# Shaping a nanobody against HypA

The target, hydrogenase maturation factor HypA from Thermoplasmata: MHEFSVMSQIIDGLIEESKKWNAVKVEEVFLDLGDFTMLGEEQLKFSYEILSKDTILQGSTLTINHVKGTIECDCGFKGEMSPSEDSPHRIVPILECPKCRGPARIVNGRECTIKNLRLVVPDV

The starting binder, a 116-residue nanobody: QVQLQESGGGLVQAGGSLRLSCAASGNIDSNYAVGWYRQAPGKEREFVAGIFESDTYPADSVKGRFTISRDNAKNTVYLQMNSLKPEDTAVYYCAAFDIRSGNGYWGQGTQVTVSS

The predicted pose of the binder on its target:
């Protein structure tokens, strides 16, 4: 569902990037995935396997690097936070500071970005 | 157009088994990826297992306990759930995704409750 839509957009971008390099093969794709994206790694890998078929990406490996969610607060707290227990609230996605229970700001953990590609390009 | 209907949910004791069925009203041929998902109260919907062609993709949390399979003659996908735990309690959804169009179709869900 959501992961399929996200992966479809990523796949399209990967194909376009591979065309820019005239790649003949894609070997490996490195994705940074933040804790606060709420995206499932296994579901992303499932969608990657399916959506990469019959493209230049077929047979490539998707490697997911987890980016820990970190927050800071005006009270001076800075630290890691698990979204599974302190997930954004129902209407407003504001995390609570574990120290003062005030609103916290996300510093890291929103990533869903291609970090690196391993391509095979033709020799001239 | 595809319509999906889940069945086979219910109440079961920990350690027990259930088999969920996802019957499709439209043709779910080799161009469809089918997945099982679950959502516990107050939690996000999470991936449980997927099948595409002859390949299966179970989530780590259920690997070795749950098996997804397909019967093309009956146009049905199954989820065999063994060694059930209270944390498996959720509404289970079937979804089919047409890989050509990217269109997805969802069932209404079936409740699975595992008591200790």

The target site comprises helical residues Phe4, Glu41, Glu42, Gln43, Lys45, Phe46, Glu49 and Ile50, and loop residues Met1, Lys53 and His89. Numbering is sequential along each chain, not an antibody scheme. All structures and effects on binding are computational judgments of a modelled interface, not measurements.

Every substitution is in the binder, and each variant is made from and compared with the best design so far. The starting binder has no reliably modelled position on the target.

## CDR1 and CDR2

Problem: Which is predicted to bind more tightly, the starting design or its CDR2 variant Phe52Leu?

Solution: The starting design. Leucine is smaller and not aromatic, but neither design docks convincingly, so contacts cannot explain the difference.

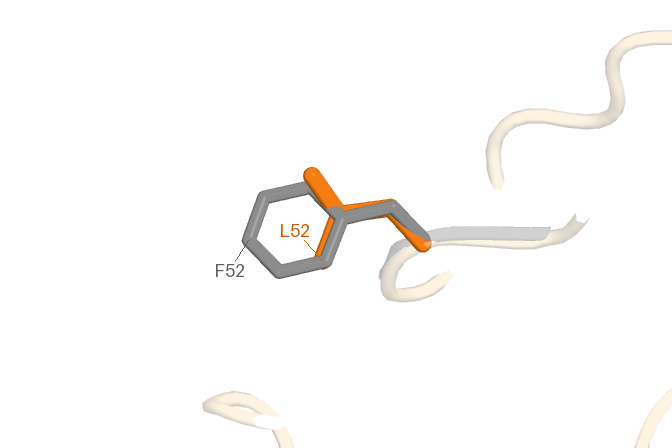
Phe52Leu, overlaid on the new pose, with the old side chain gray and the new orange; target residues, blue in other close-ups, are too distant to appear. The close-ups each come from a single predicted structure, whose polar contacts are dashed; a bond that most other predictions lack is treated as absent in the text.

Problem: What is the verdict on Ala33Val in CDR1?

Solution: Detrimental, by prediction. Valine adds branched bulk, though without a dependable pose its effect on contacts is unknown.

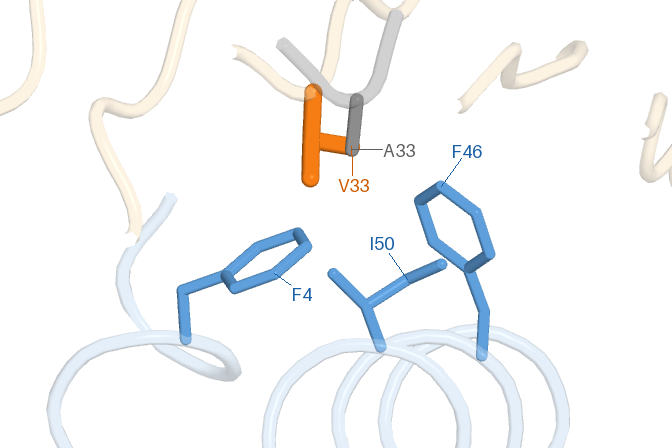
Ala33Val with target Phe4, Phe46 and Ile50.

Problem: How do Val34Ala in CDR1 and Gly50Arg and Tyr57Phe in CDR2 together affect affinity?

Solution: Predicted affinity decreases. Arginine in place of glycine is the most drastic change, but the pose remains uncertain and no single substitution can be blamed.

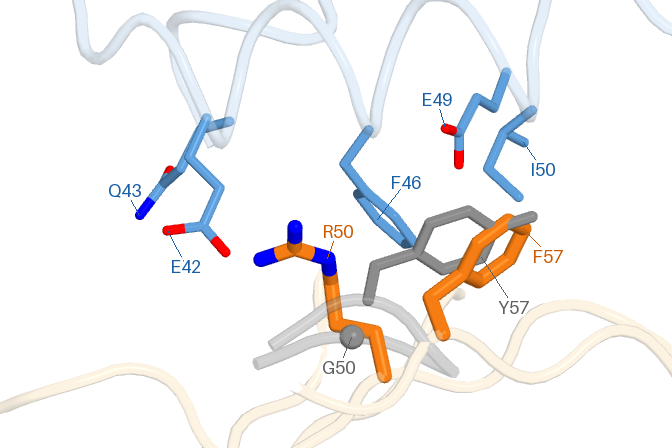
Tyr57Phe and Gly50Arg with target Glu42, Gln43, Phe46, Glu49 and Ile50.

Problem: Does Ile51Pro in CDR2 cost any binding?

Solution: Yes, predicted binding falls. Proline restricts the backbone and might distort CDR2, but there are no trustworthy contacts to support that idea.

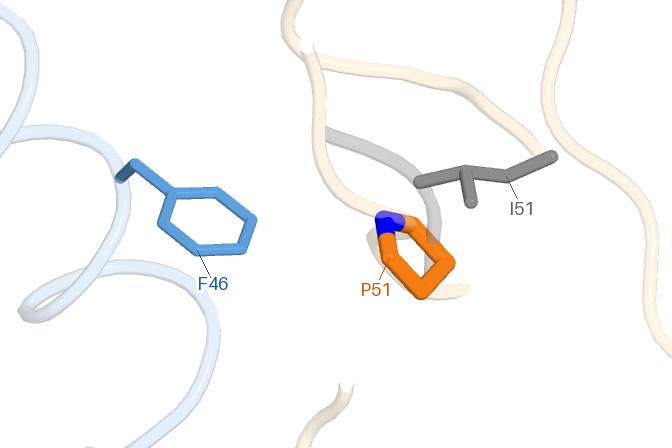
Ile51Pro with target Phe46.

Problem: Do Ile51Phe, Phe52Gln and Tyr57Leu, all in CDR2, disrupt association?

Solution: No, modelled association is about unchanged. Both designs lack a settled pose, so this says little about what these positions tolerate. The starting design stays.

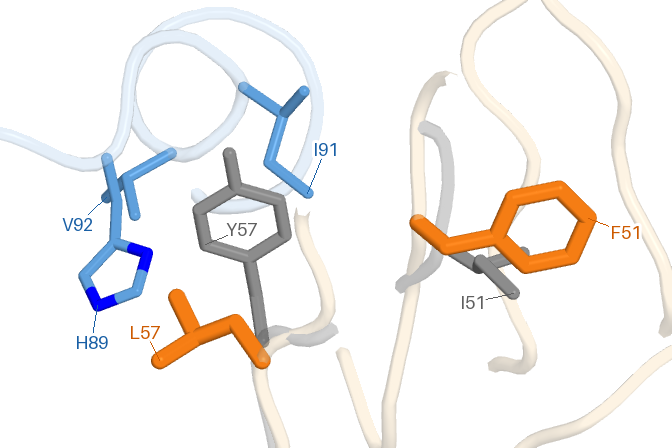
Tyr57Leu and Ile51Phe, overlaid on the new pose, with target His89, Ile91 and Val92.

## The target's N-terminus and helical face

Problem: Is it true that Gly104Glu in CDR3 leaves binding unaffected?

Solution: No, predicted binding rises sharply. A credible pose appears, in which Glu104 rests against target Met1 and hydrogen bonds to its backbone. Glutamate offers reach and hydrogen-bond acceptors that glycine lacks, and may also make the loop less flexible. This variant becomes the best design so far.

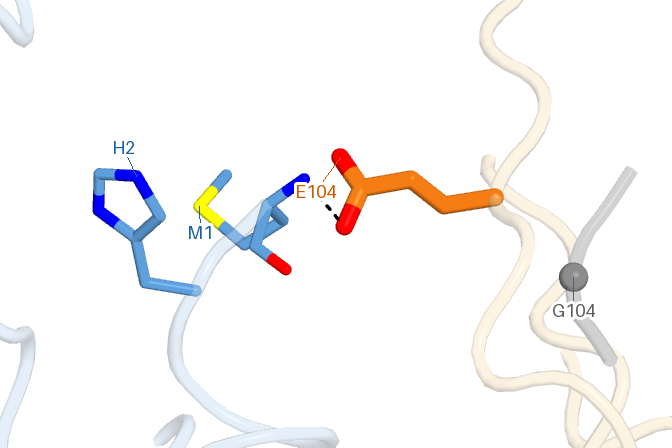
Gly104Glu with target Met1 and His2.

Problem: Which should bind more tightly, the CDR2 variant Phe52Tyr or the best design so far?

Solution: Neither; their predictions look equivalent. Both rings lie against target Ile50 and Lys53, so the hydroxyl seems to add little in this pose. Binder Ile99 gains contact with target Ile50, but the substitution is not kept.

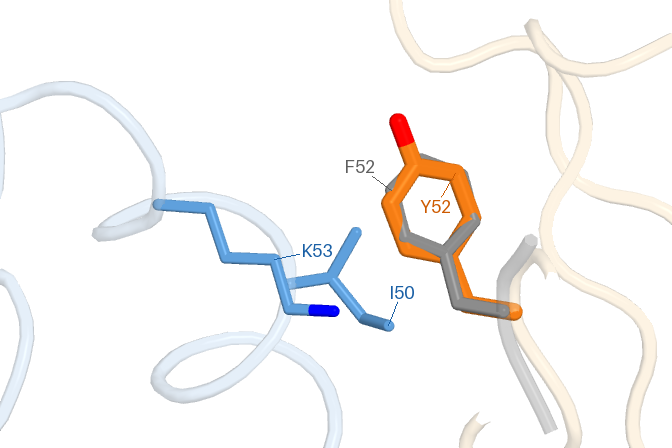
Phe52Tyr with target Ile50 and Lys53.

Problem: What is the verdict on Val34Leu in CDR1, Asp55Lys in CDR2 and Phe97Leu in CDR3 together?

Solution: Beneficial, by prediction. Position 55 reverses charge, trading a salt bridge with target Lys53 for one with target Glu49. Position 97 still meets target Phe4, and position 34 still only grazes target Phe46.

The pose shifts: binder Phe52 gains target Phe46 and Glu49, binder Phe47 moves from target Glu42 to Gln43, and binder Tyr37 loses its hold on Gln43. The credit cannot be divided, and all three substitutions carry forward.

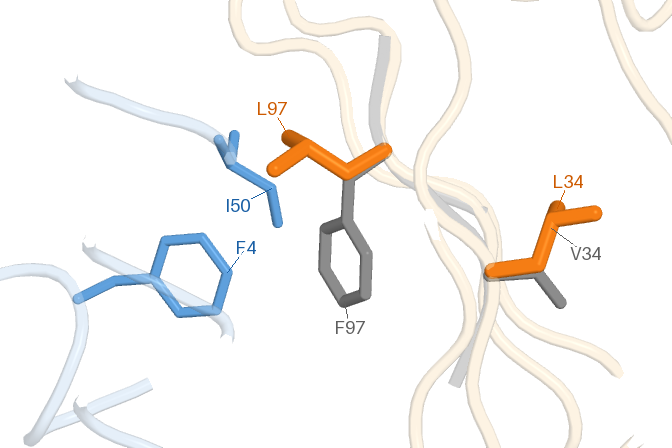
Phe97Leu and Val34Leu, overlaid on the new pose, with target Phe4 and Ile50.

Problem: How does Phe52Tyr affect affinity in this new background?

Solution: Predicted affinity decreases. Tyrosine keeps target Glu49, Ile50 and Lys53 but loses Phe46, and binder Ile99 lets go of target Lys53. The Phe46 contact was absent when this swap was neutral, which suggests that the hydroxyl is less welcome once the ring sits by that hydrophobic residue.

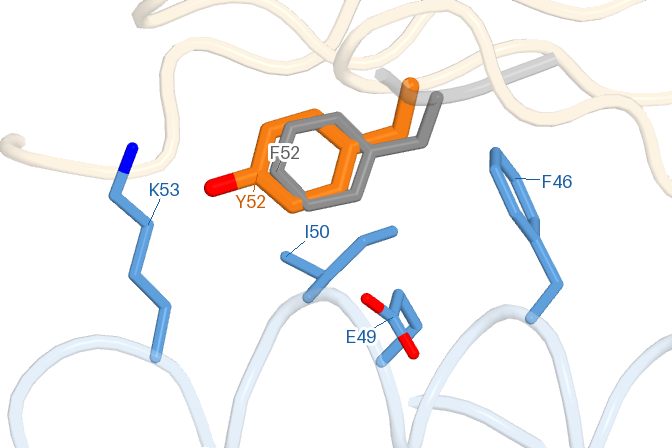
Phe52Tyr with target Phe46, Glu49, Ile50 and Lys53.

Problem: Does Leu97Tyr in CDR3 cost any binding?

Solution: Yes, modelled binding weakens. The larger ring keeps target Phe4 and reaches target Leu51, but the binder shifts. Its Tyr37 regains target Gln43 while its Phe52 loses target Phe46 and Glu49. Extra bulk in CDR3 may come at the expense of CDR2 packing.

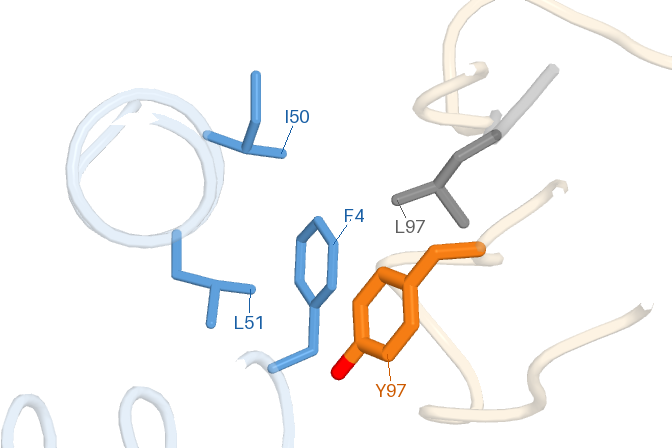
Leu97Tyr with target Phe4, Ile50 and Leu51.

## CDR2 and its neighbours around target Phe46

Problem: Does Tyr57Phe in CDR2 disrupt association?

Solution: No, it is predicted to promote association. The ring keeps target Lys45 and Phe46 and adds Glu49, against which binder Lys55 now also packs. Dropping the hydroxyl may let it settle closer to the nonpolar stems of those charged target side chains. Although binder Asp60 approaches the like-charged target Glu41, this becomes the best design so far.

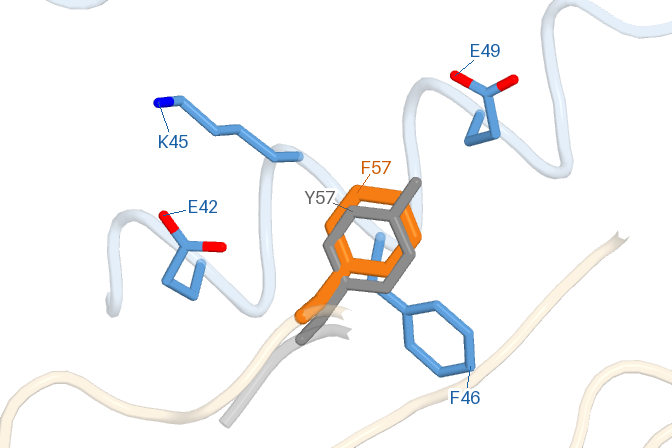
Tyr57Phe with target Glu42, Lys45, Phe46 and Glu49.

Problem: Is it true that Gly50Ala, Phe57His and Ala59Asn in CDR2 leave binding unaffected?

Solution: No, predicted binding drops steeply, and the pose becomes unreliable. Beforehand, Gly50 skims target Phe46, Ala59 skims target Glu42, and Phe57 lies across target Lys45, Phe46 and Glu49. Crowding at position 50 or a more polar ring at 57 could matter, but the combination isolates neither.

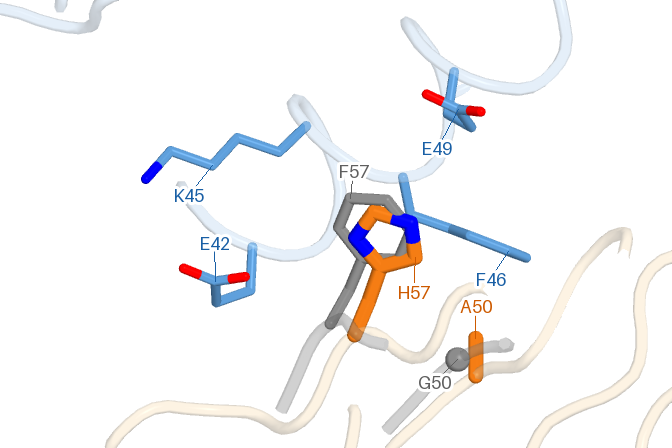
Phe57His and Gly50Ala with target Glu42, Lys45, Phe46 and Glu49.

Problem: Which should bind more tightly, the CDR2 variant Ala59Tyr or the best design so far?

Solution: The prediction favors the best design so far. Alanine only brushes target Glu42, and tyrosine, for all its size, merely brushes Glu42 and Gly40. Binder Lys63 also stops packing against target Glu42, so the ring seems to disturb a neighbour while offering little itself.

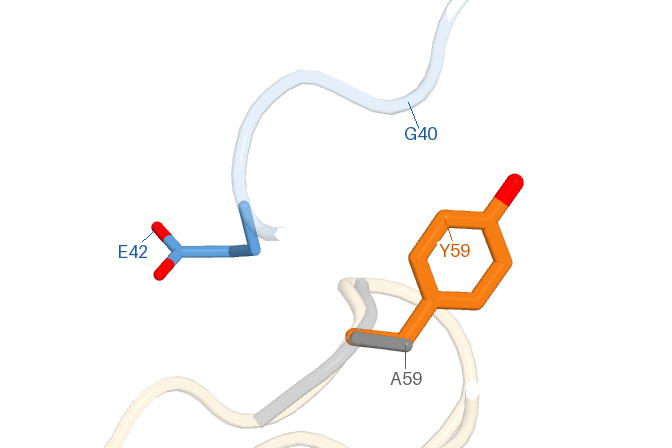
Ala59Tyr with target Gly40 and Glu42.

Problem: What is the verdict on Gly50Asp in CDR2?

Solution: Strongly detrimental, by prediction. Glycine sits at the edge of contact with target Phe46, and with aspartate no convincing pose remains. The spot probably has little room, and burying a charge beside an aromatic ring would add a further penalty.

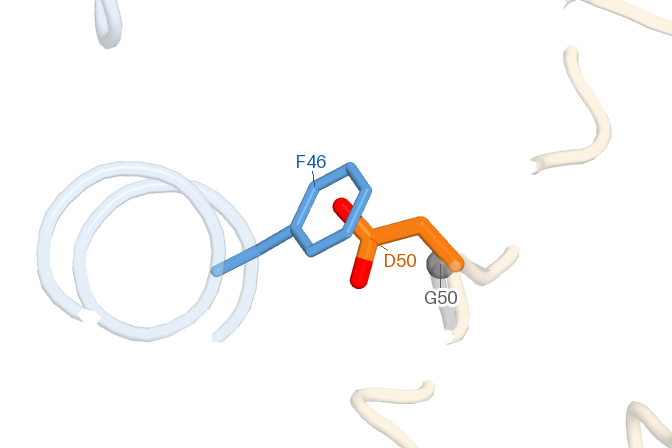
Gly50Asp, overlaid on the earlier pose, with target Phe46.

## The patch around target Phe4, Phe46 and Ile50

Problem: How do Phe52Tyr in CDR2 and Leu97Tyr and Ile99Lys in CDR3 together affect affinity?

Solution: There is no discernible effect on predicted affinity. Tyr52 again loses target Phe46, while Tyr97 adds target Met1 and Leu51 to Phe4 and Ile50. Lys99 keeps isoleucine's contacts with target Ile50 and Lys53, hydrogen bonds to the Lys53 backbone and forms a salt bridge with target Asp54. Binder Tyr37 and Glu104 gain hydrogen bonds to target Glu3 and Met1, respectively.

These gains may offset the two tyrosines, each unfavorable alone in a similar background, but Ile99Lys is never tested by itself. None is kept.

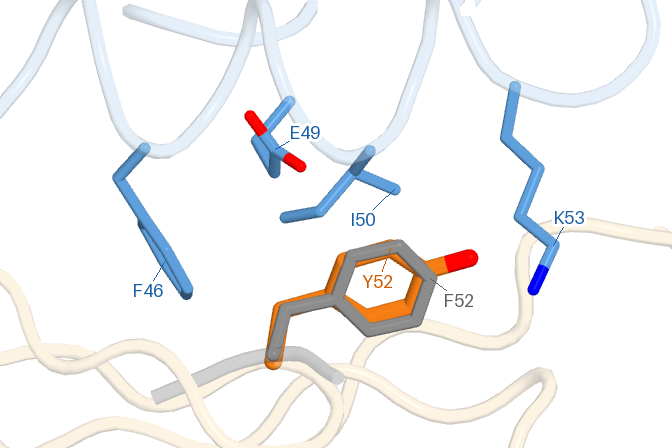
Phe52Tyr with target Phe46, Glu49, Ile50 and Lys53.

Problem: Does Gly50Ile in CDR2 cost any binding?

Solution: Yes, the predicted loss is large. Isoleucine presses on target Phe46 more fully than glycine, but the pose moves. Binder Ala33 loses target Phe46 and Ile50, and binder Phe52 loses target Glu49. New contacts from binder Phe57 and Asp60 apparently cannot compensate. Since even a hydrophobic side chain fares badly, size is the likely problem.

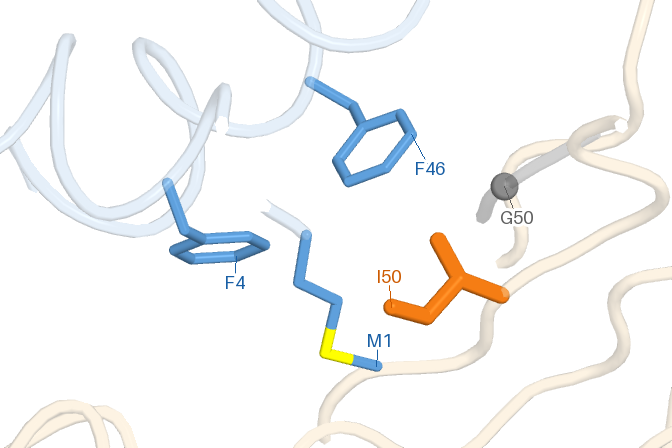
Gly50Ile with target Met1, Phe4 and Phe46.

## What HypA asks of a binder

The best design overall carries Val34Leu, Asp55Lys, Tyr57Phe, Phe97Leu and Gly104Glu: QVQLQESGGGLVQAGGSLRLSCAASGNIDSNYALGWYRQAPGKEREFVAGIFESKTFPADSVKGRFTISRDNAKNTVYLQMNSLKPEDTAVYYCAALDIRSGNEYWGQGTQVTVSS

It is predicted to bind far better than the start, though its modelled interface is only moderately certain.

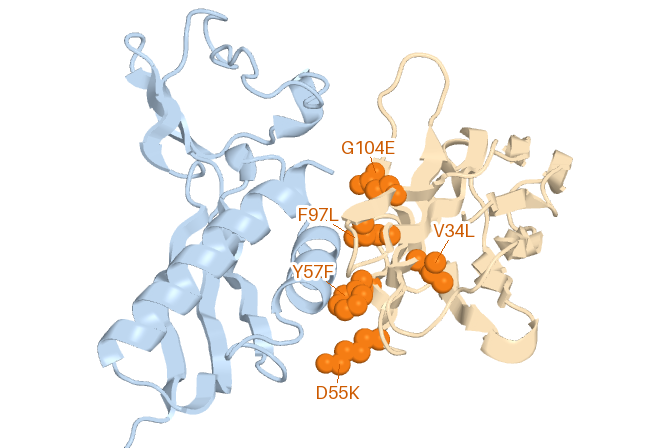
The final complex, with target pale blue, binder pale orange and side chains that differ from the start as orange spheres.

The predictions favor hydrophobic cover for target Phe4, Phe46 and Ile50. Binder Phe52 and Phe57 supply rings without hydroxyls against Phe46, supported by binder Ala33 and Phe47, while binder Leu97 and Ile99 meet Ile50 and Leu97 also covers Phe4.

Around this core, the modelled charges pair binder Lys55 with target Glu49, binder Glu53 with target Lys53, and binder Lys63 with target Glu42. Glutamate is favored at binder position 104, although its Met1 contact is absent from the final model and so may not explain its benefit.

The predictions also favor leaving binder positions 50 and 59 small, especially Gly50, whose every tested replacement belongs to a poorer variant. They argue against tyrosine alone at 52, 57, 59 or 97. On this surface, an added contact seems of little use if it pushes neighbouring residues out of place.